# Minibinder design against an aspartate carbamoyltransferase regulatory chain

An exposed β-strand poses a twofold chemical problem: a binder has to satisfy its backbone hydrogen-bonding groups while fitting side chains to the greasy and charged surfaces on either side. Here that strand belonged to the aspartate carbamoyltransferase regulatory chain of a Candidatus Woesearchaeota archaeon, and the binder had 64 residues. All structures and binding outcomes were predicted from models of the complex, and none was measured.

Target sequence: MSSENIFKENLFNHKSNKNLAQELNDANLAQESKQEINDEYQQMKLGKIKEGTVLDHIPPDLCFKIINLLNLEQHGRVISAATNLTSTKMGKKGMIKISGKILSEKEVNRIVVVAPNVTYSTITDYQAVKKVKLKVPQEIVGIVKCNNPNCITNVESVQTKFKIVSEEPLKIKCNYCERTTVKEEIKLLM

Starting binder: MLRWKDVSVKVDPDITVYITYKDNGKVKSYEGKNPIVVLIIDENGKVRIYLYSSDDDKLLKEFR

The two are predicted to dock like this:
């Protein structure tokens, strides 16, 4: 019963006198807790979602570009977003939450072409159940429009297909006309 | 630039936020240096924007 008595005493004594060593330890824990609470507090500006998708670690300059893309595609869903949040990983970041929907692979791939290396999470019962760092797939199907007006994908009902030539900088090559497209020239199919 | 019915938002790479909006039919603008920008789009497409100070998390401005 001594461990139970110690536990109950700690619970009961949280308002009691503390020795100096414990006060110093509490000060150190309070400092670490304040930093963690501050990060959680900034993220809680968006609120928690019961079900859905969270995109995290978005570069701040790309956050609104992704919000605009999602707004055009996600009618009837609550979208909450914040940018310029503090991040221990990257200094400053954006975060986007989409309530009530798990994004399809195609929807995710549109986002990752705009902003690779974003952290994708699925939420169930207010908890993250899947968390991955997004990467552009090796083959991009039905997402990007070919910039060659003579490509068969632009003159007939043929689905576009691209393969990655380079990841950084992102360069993709059309499987049909073999034209290479750089990231800045990429046009998304809507 | 992001644009909604009565609100547009532009964020420059130097972390300056420009918001143009209508207030009682008049076009008004807000310019803020390096704020935290919170944006909520509800299920009806209505947009709310909140600006917080990145230094102390105080609410600076709200747009509805």
């Amino acid at each position: 019963m001594s461990s139970e008595n110690i536990f109950k005493e700690n619970l009961f004594n949280h308002k009691s006198n503390k020795n100096l060593a414990q006060e110093l330890n509490d000060a150190n824990l309070a400092q670490e807790s304040k930093q963690e609470i501050n990060d959680e507090y900034q993220q809680m500006k968006l609120g928690k979602i019961k079900e859905g998708t969270v995109l995290d670690h978005i570069p701040p300059d790309l956050c609104f570009k992704i919000i605009n893309l999602l707004n055009l595609e996600q009618h009837g869903r609550v979208i909450s977003a914040a940018t310029n949040l503090t991040s221990t990983k990257m200094g400053k970041k954006g975060m986007i939450k989409i309530s009530g929907k798990i994004l399809s692979e195609k929807e995710v791939n549109r986002i990752v072409v705009v902003a690779p290396n974003v952290t994708y999470s699925t939420i169930t019962d207010y908890q993250a159940v899947k968390k991955v760092k997004l990467k552009v797939p090796q083959e991009i199907v039905g997402i990007v429009k070919c910039n060659n007006p003579n490509c068969i994908t632009n003159v007939e009902s043929v689905q576009t297909k691209f393969k990655i030539v380079s990841e950084e900088p992102l360069k993709i090559k059309c499987n049909y006309c073999e034209r290479t497209t750089v990231k800045e020239e990429i046009k998304l199919l809507m | 630039m992001l644009r909604w019915k009565d609100v547009s938002v532009k964020v420059d790479p130097d972390i300056t936020v420009y918001i143009t909006y209508k207030d009682n039919g008049k076009v008004k603008s807000y310019e803020g240096k390096n704020p935290i920008v919170v944006l909520i789009i509800d299920e009806n497409g209505k947009v709310r924007i909140y600006l917080y100070s990145s230094d102390d998390d105080k609410l600076l401005k709200e747009f509805r």

At the outset, Val37, Leu39 and Ile41 in the binder's fourth strand paired with target Thr83, Ala81 and Ile79, respectively. Target helices presented Phe64 on one flank and Lys45 on the other. Each design was made from, and compared with, the best binder so far, called the template.

## The paired strand and its surroundings

The first design, p.Ile36Lys with p.Val37Gln, was notable for greatly impairing predicted binding. Binder Val37 had rested on target Phe64 and paired with the backbone of Thr83. Gln37 did neither, lying against target Leu85 in a shifted pose. Binder Ile36 had only grazed the target, and the backbone hydrogen bond from Lys36 to target Asn84 was evidently poor compensation. A polar amide probably suited the aromatic surface less well than valine, though either change could have contributed.

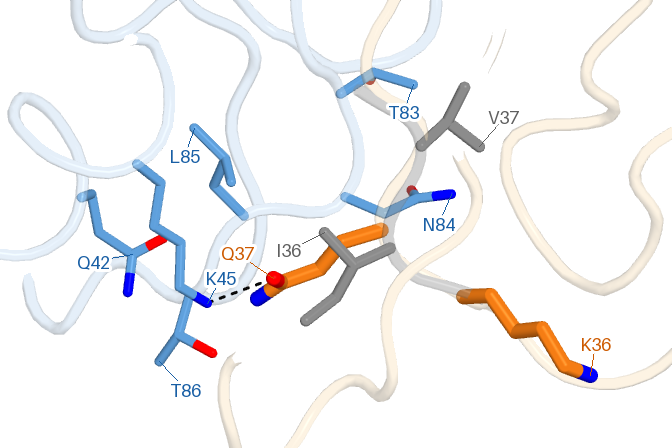
The p.Val37Gln and p.Ile36Lys changes near target Thr83, Asn84 and Leu85, with the old binder overlaid on the new pose, old side chains gray, new ones orange and target residues blue. Throughout, dashed lines are the polar contacts of just the one model drawn; the text follows the consensus of the predictions, so the two can differ.

The p.Leu2Met and p.Ile40Leu variant was expected to bind on par with the template. Binder Met2 covered target Phe64 and Asn68 as leucine had, consistent with one flexible hydrophobic side chain replacing another. Leu40 settled against target Phe7 and Ser80, improving on isoleucine's glancing contact to no apparent benefit.

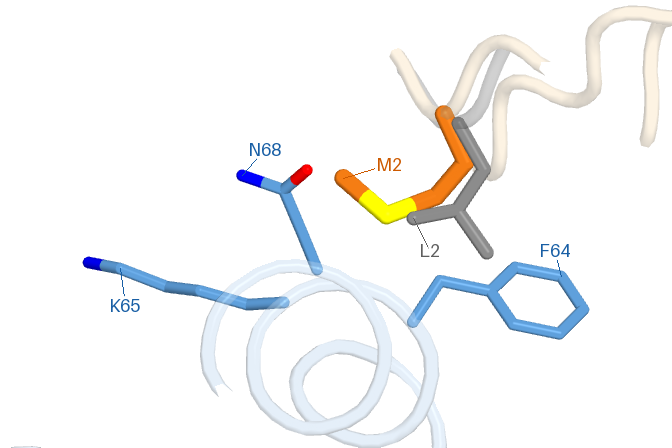
The p.Leu2Met change beside target Phe64 and Asn68, with the old binder overlaid.

As a result of p.Gly45Lys, predicted affinity increased. Glycine, in the binder's fifth strand, had made no stable contact with the target, whereas lysine reached target Gln74. Its long side chain and charged tip plausibly suited this polar patch, which also held Glu73. This design became the template.

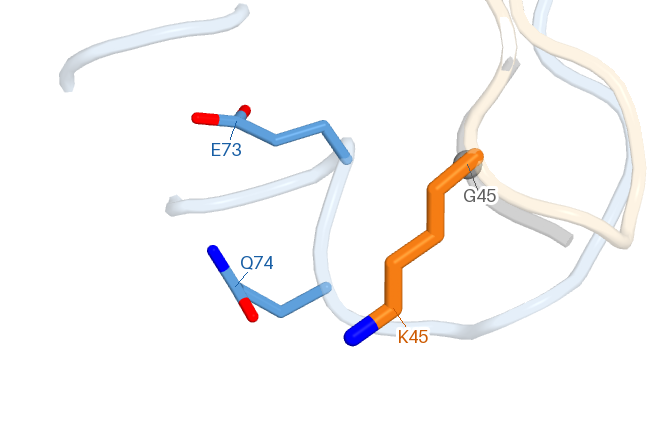
The p.Gly45Lys change beside target Glu73 and Gln74.

In silico, the affinity of the p.Leu2Glu and p.Leu39Tyr variant fell far below the template's. Binder Glu2 gave up leucine's contacts with target Phe64 and Asn68, as might be expected of a carboxylate beside a hydrophobic surface. Tyr39 kept the strand pairing and the Phe64 contact and also reached target Ile67, but binder Ile15 lost target Pro60 and Asn84. The charge, the bulky ring or both may have been responsible.

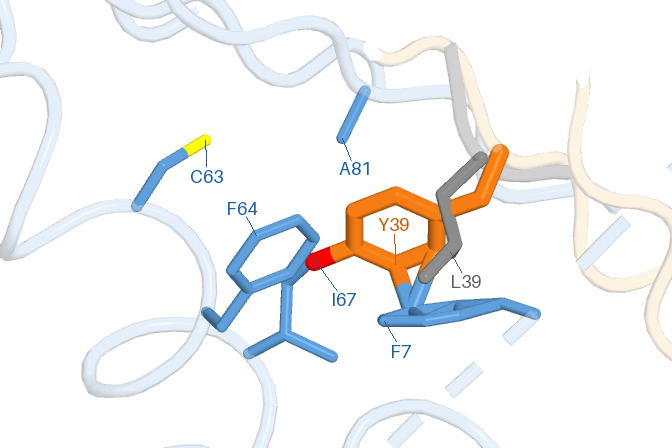
The p.Leu39Tyr change among target Phe64, Ile67 and Ala81, with the old binder overlaid.

Next came p.Pro13Tyr with p.Asn34Leu, a binder predicted to bind far more weakly than the template. Binder position 13 merely brushed target Asp61 with either residue. Asn34 had hydrogen-bonded to target Asn84 through both backbone and side chain, while Leu34 hardly met it. Both changes lay in loops, so altered loop geometry may have mattered as well as the lost bonds.

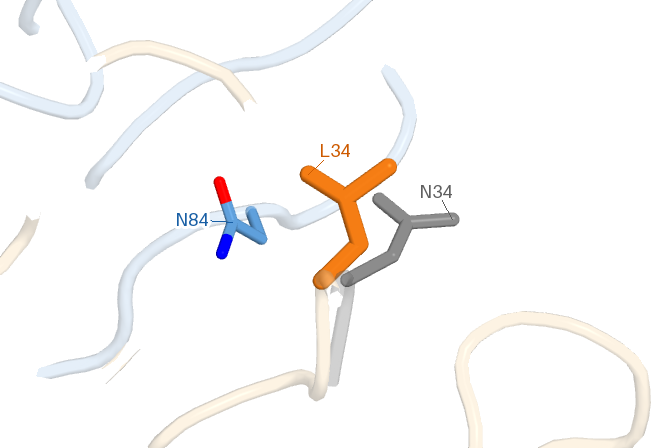
The p.Asn34Leu change beside target Asn84, with the old binder overlaid.

The p.Asp57Glu change was of interest because it did not move predicted binding. In the template, this binder loop residue leaned on target Lys45, and the longer glutamate formed a salt bridge with it. Exposed ion pairs compete with water, which may explain why nothing was gained.

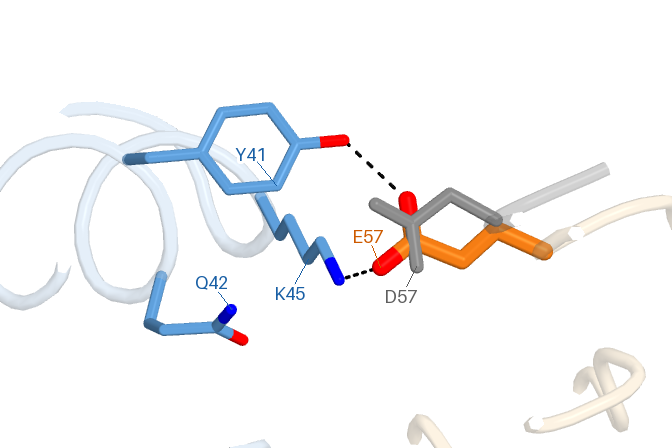
The p.Asp57Glu change near target Tyr41, Gln42 and Lys45.

## Side chains along the strand pairing

The p.Val37Tyr and p.Val38Tyr variant was expected to bind much more weakly than the template. Binder Tyr37 retained valine's contacts with target Phe64 and Thr83 and added Asn84, while Tyr38 retained target Lys45 and added Ala82. These contacts did not explain the decline. Two large rings may have strained a junction that had accommodated compact valines.

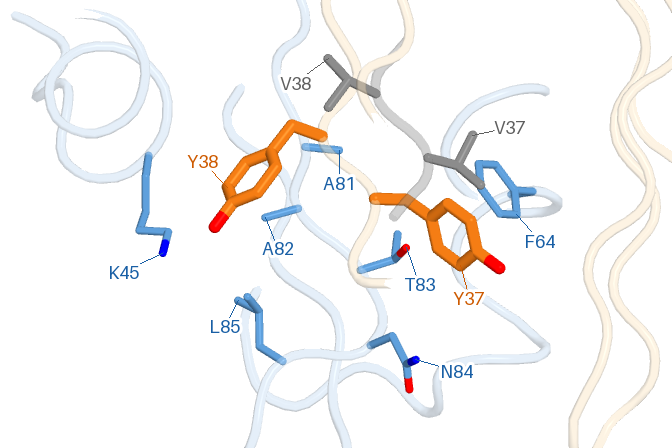
The p.Val37Tyr and p.Val38Tyr changes near target Lys45, Phe64, Ala82 and Thr83.

With p.Leu39Ile and p.Glu43Asp, computed affinity decreased. Binder Ile39 still touched target Phe64 and paired with Ala81, although branching closer to the backbone may have worsened its fit. In the loop after the strand, the shorter Asp43 only skimmed target Val78, on which glutamate had rested. The two effects could not be separated.

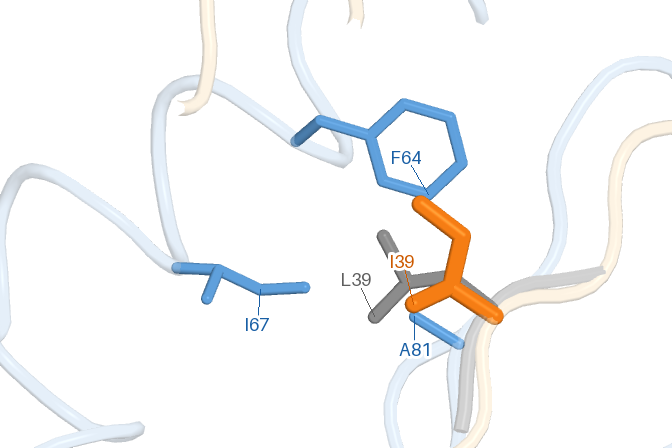
The p.Leu39Ile change among target Phe64, Ile67 and Ala81.

Modelled affinity for the p.Pro35Gln and p.Ile41Val variant was level with the template's. Binder Gln35 preserved the backbone hydrogen bond to target Asn84. The smaller Val41 lost target Glu73 but still paired with Ile79, suggesting that these positions worked largely through their main chains. Binder Asn34 also lost its bonds to Asn84, so their loss alone probably did not account for the earlier result with Leu34.

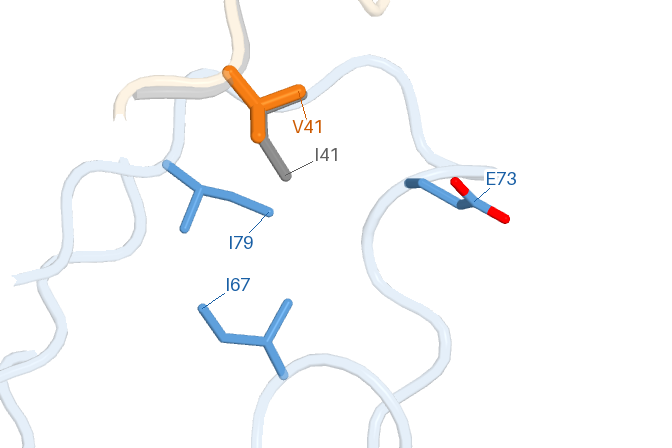
The p.Ile41Val change near target Ile67, Glu73 and Ile79.

The combination of p.Leu39Glu and p.Asp42Leu gave a binder predicted to bind more weakly than the template. Binder Glu39 left target Phe64 and Ala81 for Leu46, and the pose moved. Leu42 paired with target Ile79, whereas aspartate had only brushed Arg77 and Val78. Avoiding burial of a carboxylate against Phe64 may have driven the rearrangement, in which binder Leu2 also lost that ring.

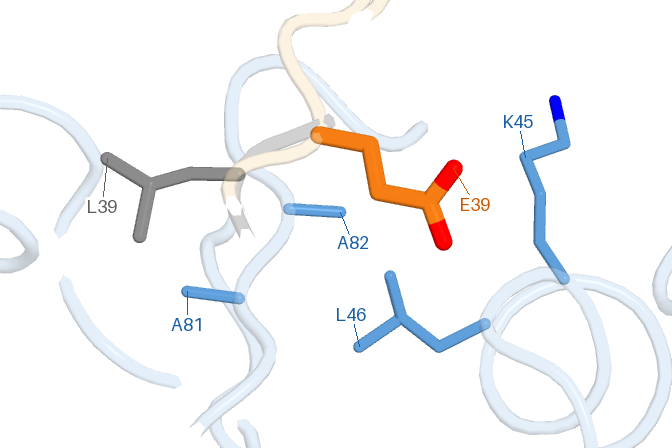
The p.Leu39Glu change near target Lys45, Leu46 and Ala81, with the old binder overlaid.

## The strand ends and neighboring helices

The pairing of p.Pro35Thr with p.Ile36Leu drew attention because it improved predicted binding. Binder Thr35 kept proline's backbone bond to target Asn84, and Leu36 lay against target Gln42, Lys45 and Leu85, with more contact than isoleucine had made. Binder Ile15 also reached target Lys92. Either leucine's fit or threonine's greater suitability for a strand could have helped. Both changes entered the template.

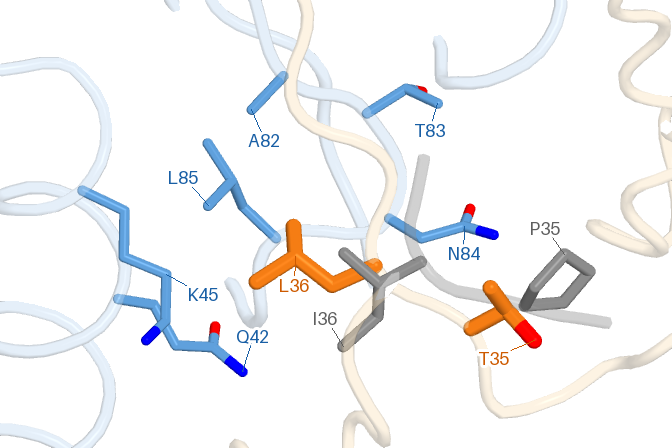
The p.Ile36Leu and p.Pro35Thr changes near target Gln42, Lys45, Asn84 and Leu85.

The p.Ile41Val and p.Glu43Arg variant was predicted to match the template. Binder Val41 again kept target Ile79 and lost Glu73. Arg43 made only fleeting contact with target Val78, and binder Lys45 slipped off target Gln74. Tolerance of a reversed charge suggested that position 43 did not need an acid, and that Ile39 might have been the costlier partner of Asp43 earlier.

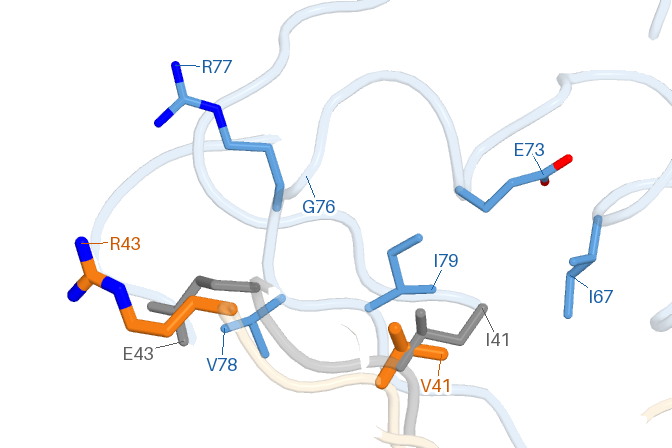
The p.Ile41Val and p.Glu43Arg changes near target Glu73, Val78 and Ile79.

After p.Leu2Ile, computed affinity held. Isoleucine in this binder loop lay on target Phe64 just as leucine had. Together with the methionine result, this suggested that the position accepted hydrophobic side chains of several shapes.

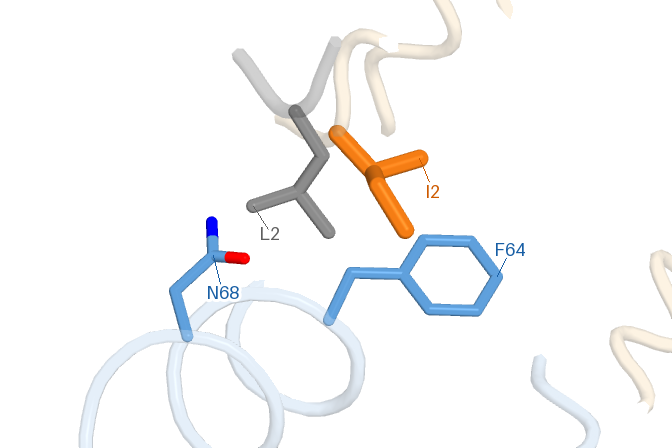
The p.Leu2Ile change beside target Phe64 and Asn68, with the old binder overlaid.

In silico, the p.Lys28Tyr and p.Leu36Ile variant's affinity improved over the template's. Binder position 28, in the third strand, had no lasting target contact before or after. The restored Ile36 kept target Lys45 but gave up Gln42 and Leu85. Elsewhere, binder Leu2 left target Phe64, while Trp4 settled on Ile67 and Asn68 and hydrogen-bonded to the latter. The changed residues' own contacts did not explain the gain, which may have been indirect. This design became the template.

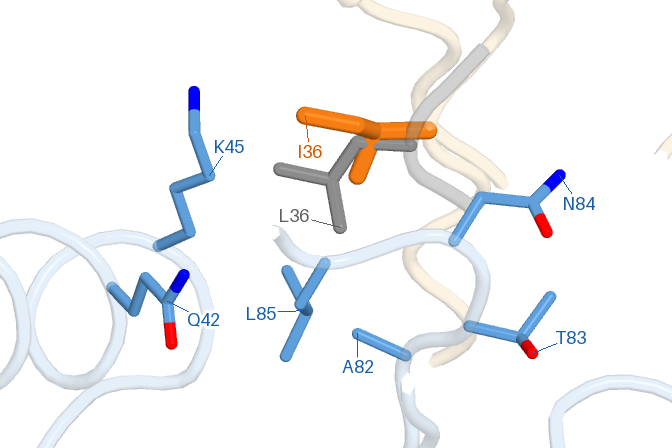
The p.Leu36Ile change near target Gln42, Lys45 and Leu85.

## The Phe64 and Lys45 flanks

A design carrying only p.Val9Ile was computed to bind more weakly than the template. Both residues, in the binder's first strand, touched target Phe64. However, binder Ile41 lost target Ile67, and contacts on the opposite flank were reshuffled. The extra carbon may have been enough to disturb a close fit around the ring.

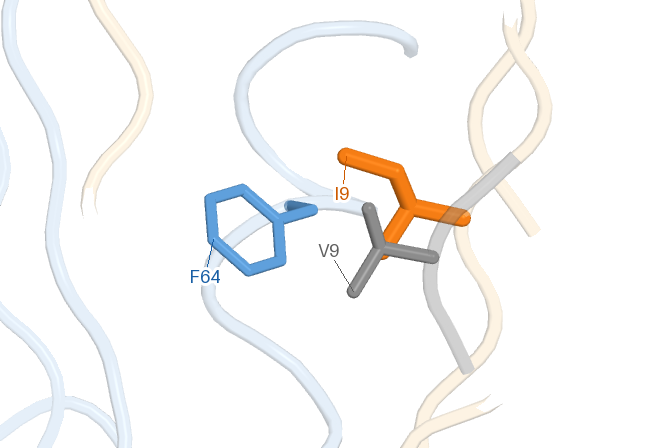
The p.Val9Ile change beside target Phe64.

The p.Val11Leu and p.Ile36Gln design was instructive in that it severely impaired predicted binding. Binder Leu11 kept target Pro60 but traded Asp61 for Asn84. Gln36 replaced isoleucine's nonpolar contact with hydrogen bonds to target Lys45 and the Asn84 backbone. The pose shifted, and binder Trp4 lost target Ile67 and Asn68. Added bulk at 11 or polarity at 36 may have favored this displacement.

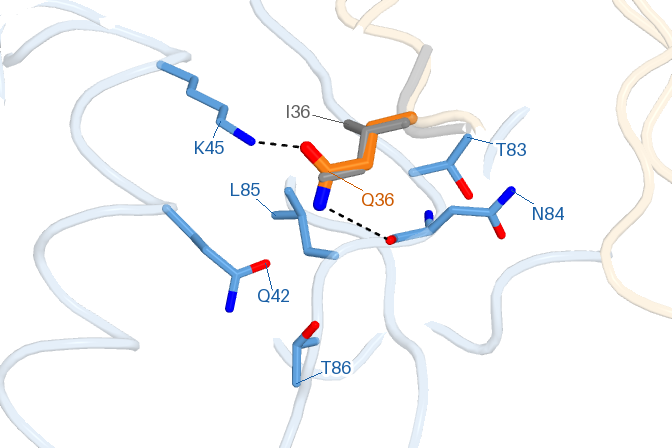
The p.Ile36Gln change near target Lys45, Asn84 and Leu85, with the old binder overlaid.

The p.Trp4Tyr and p.Val38Gln variant was expected to bind more weakly than the template. Binder Trp4 had spanned target Ile67, Asn68 and Glu73, with a hydrogen bond to Asn68, whereas Tyr4 touched Leu72 instead. Gln38 leaned on target Leu46, which valine had only grazed, and the pose moved. Losing the broad indole was a plausible cause, but the glutamine could also have contributed.

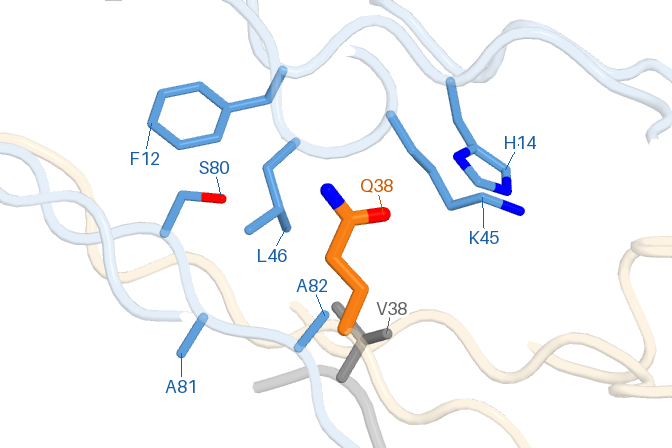
The p.Val38Gln change near target Lys45, Leu46 and Ala82.

## The resulting interface

The best design was the one produced by p.Lys28Tyr and p.Leu36Ile. With position 36 back to isoleucine, it differed from the start by p.Lys28Tyr, p.Pro35Thr and p.Gly45Lys. Its predicted binding was far better than the starting binder's, and its interface was modelled with confidence.

Final binder: MLRWKDVSVKVDPDITVYITYKDNGKVYSYEGKNTIVVLIIDENKKVRIYLYSSDDDKLLKEFR

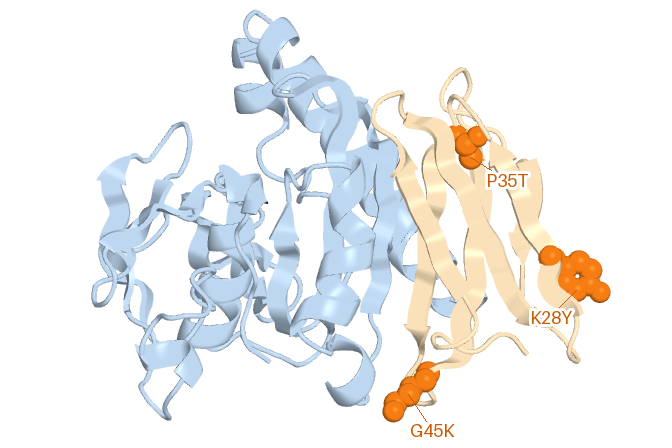
The whole final complex, with the target pale blue, the binder pale orange and side chains that differ from the start as orange spheres.

The predictions favored an intact strand pairing, from binder positions 37, 39 and 41 to target Thr83, Ala81 and Ile79, extended by a backbone bond from Thr35 to Asn84. Modest aliphatic side chains suited this core: valine at 37 and 38, leucine at 39, isoleucine or valine at 41, and isoleucine or leucine at 36. Target Phe64 was covered by binder Val9, Val37 and Leu39, with Val11 nearby on target Pro60.

At the margins, the models favored binder Trp4 across target Ile67 and Asn68, and binder Lys45 toward target Glu73 and Gln74. Either acid served at binder position 57, opposite target Lys45. Tyr28 and Thr35 came with predicted gains, but neither was tested alone.

The predictions argued against charged or polar residues facing Phe64, polar residues at binder positions 36 and 38, tyrosines along the paired strand, and replacing Pro13 and Asn34 together. These cautions came from paired changes, whereas the cost of enlarging Val9 to isoleucine was seen in isolation. Overall, the models favored a close fit that preserved the pose over simply adding contacts.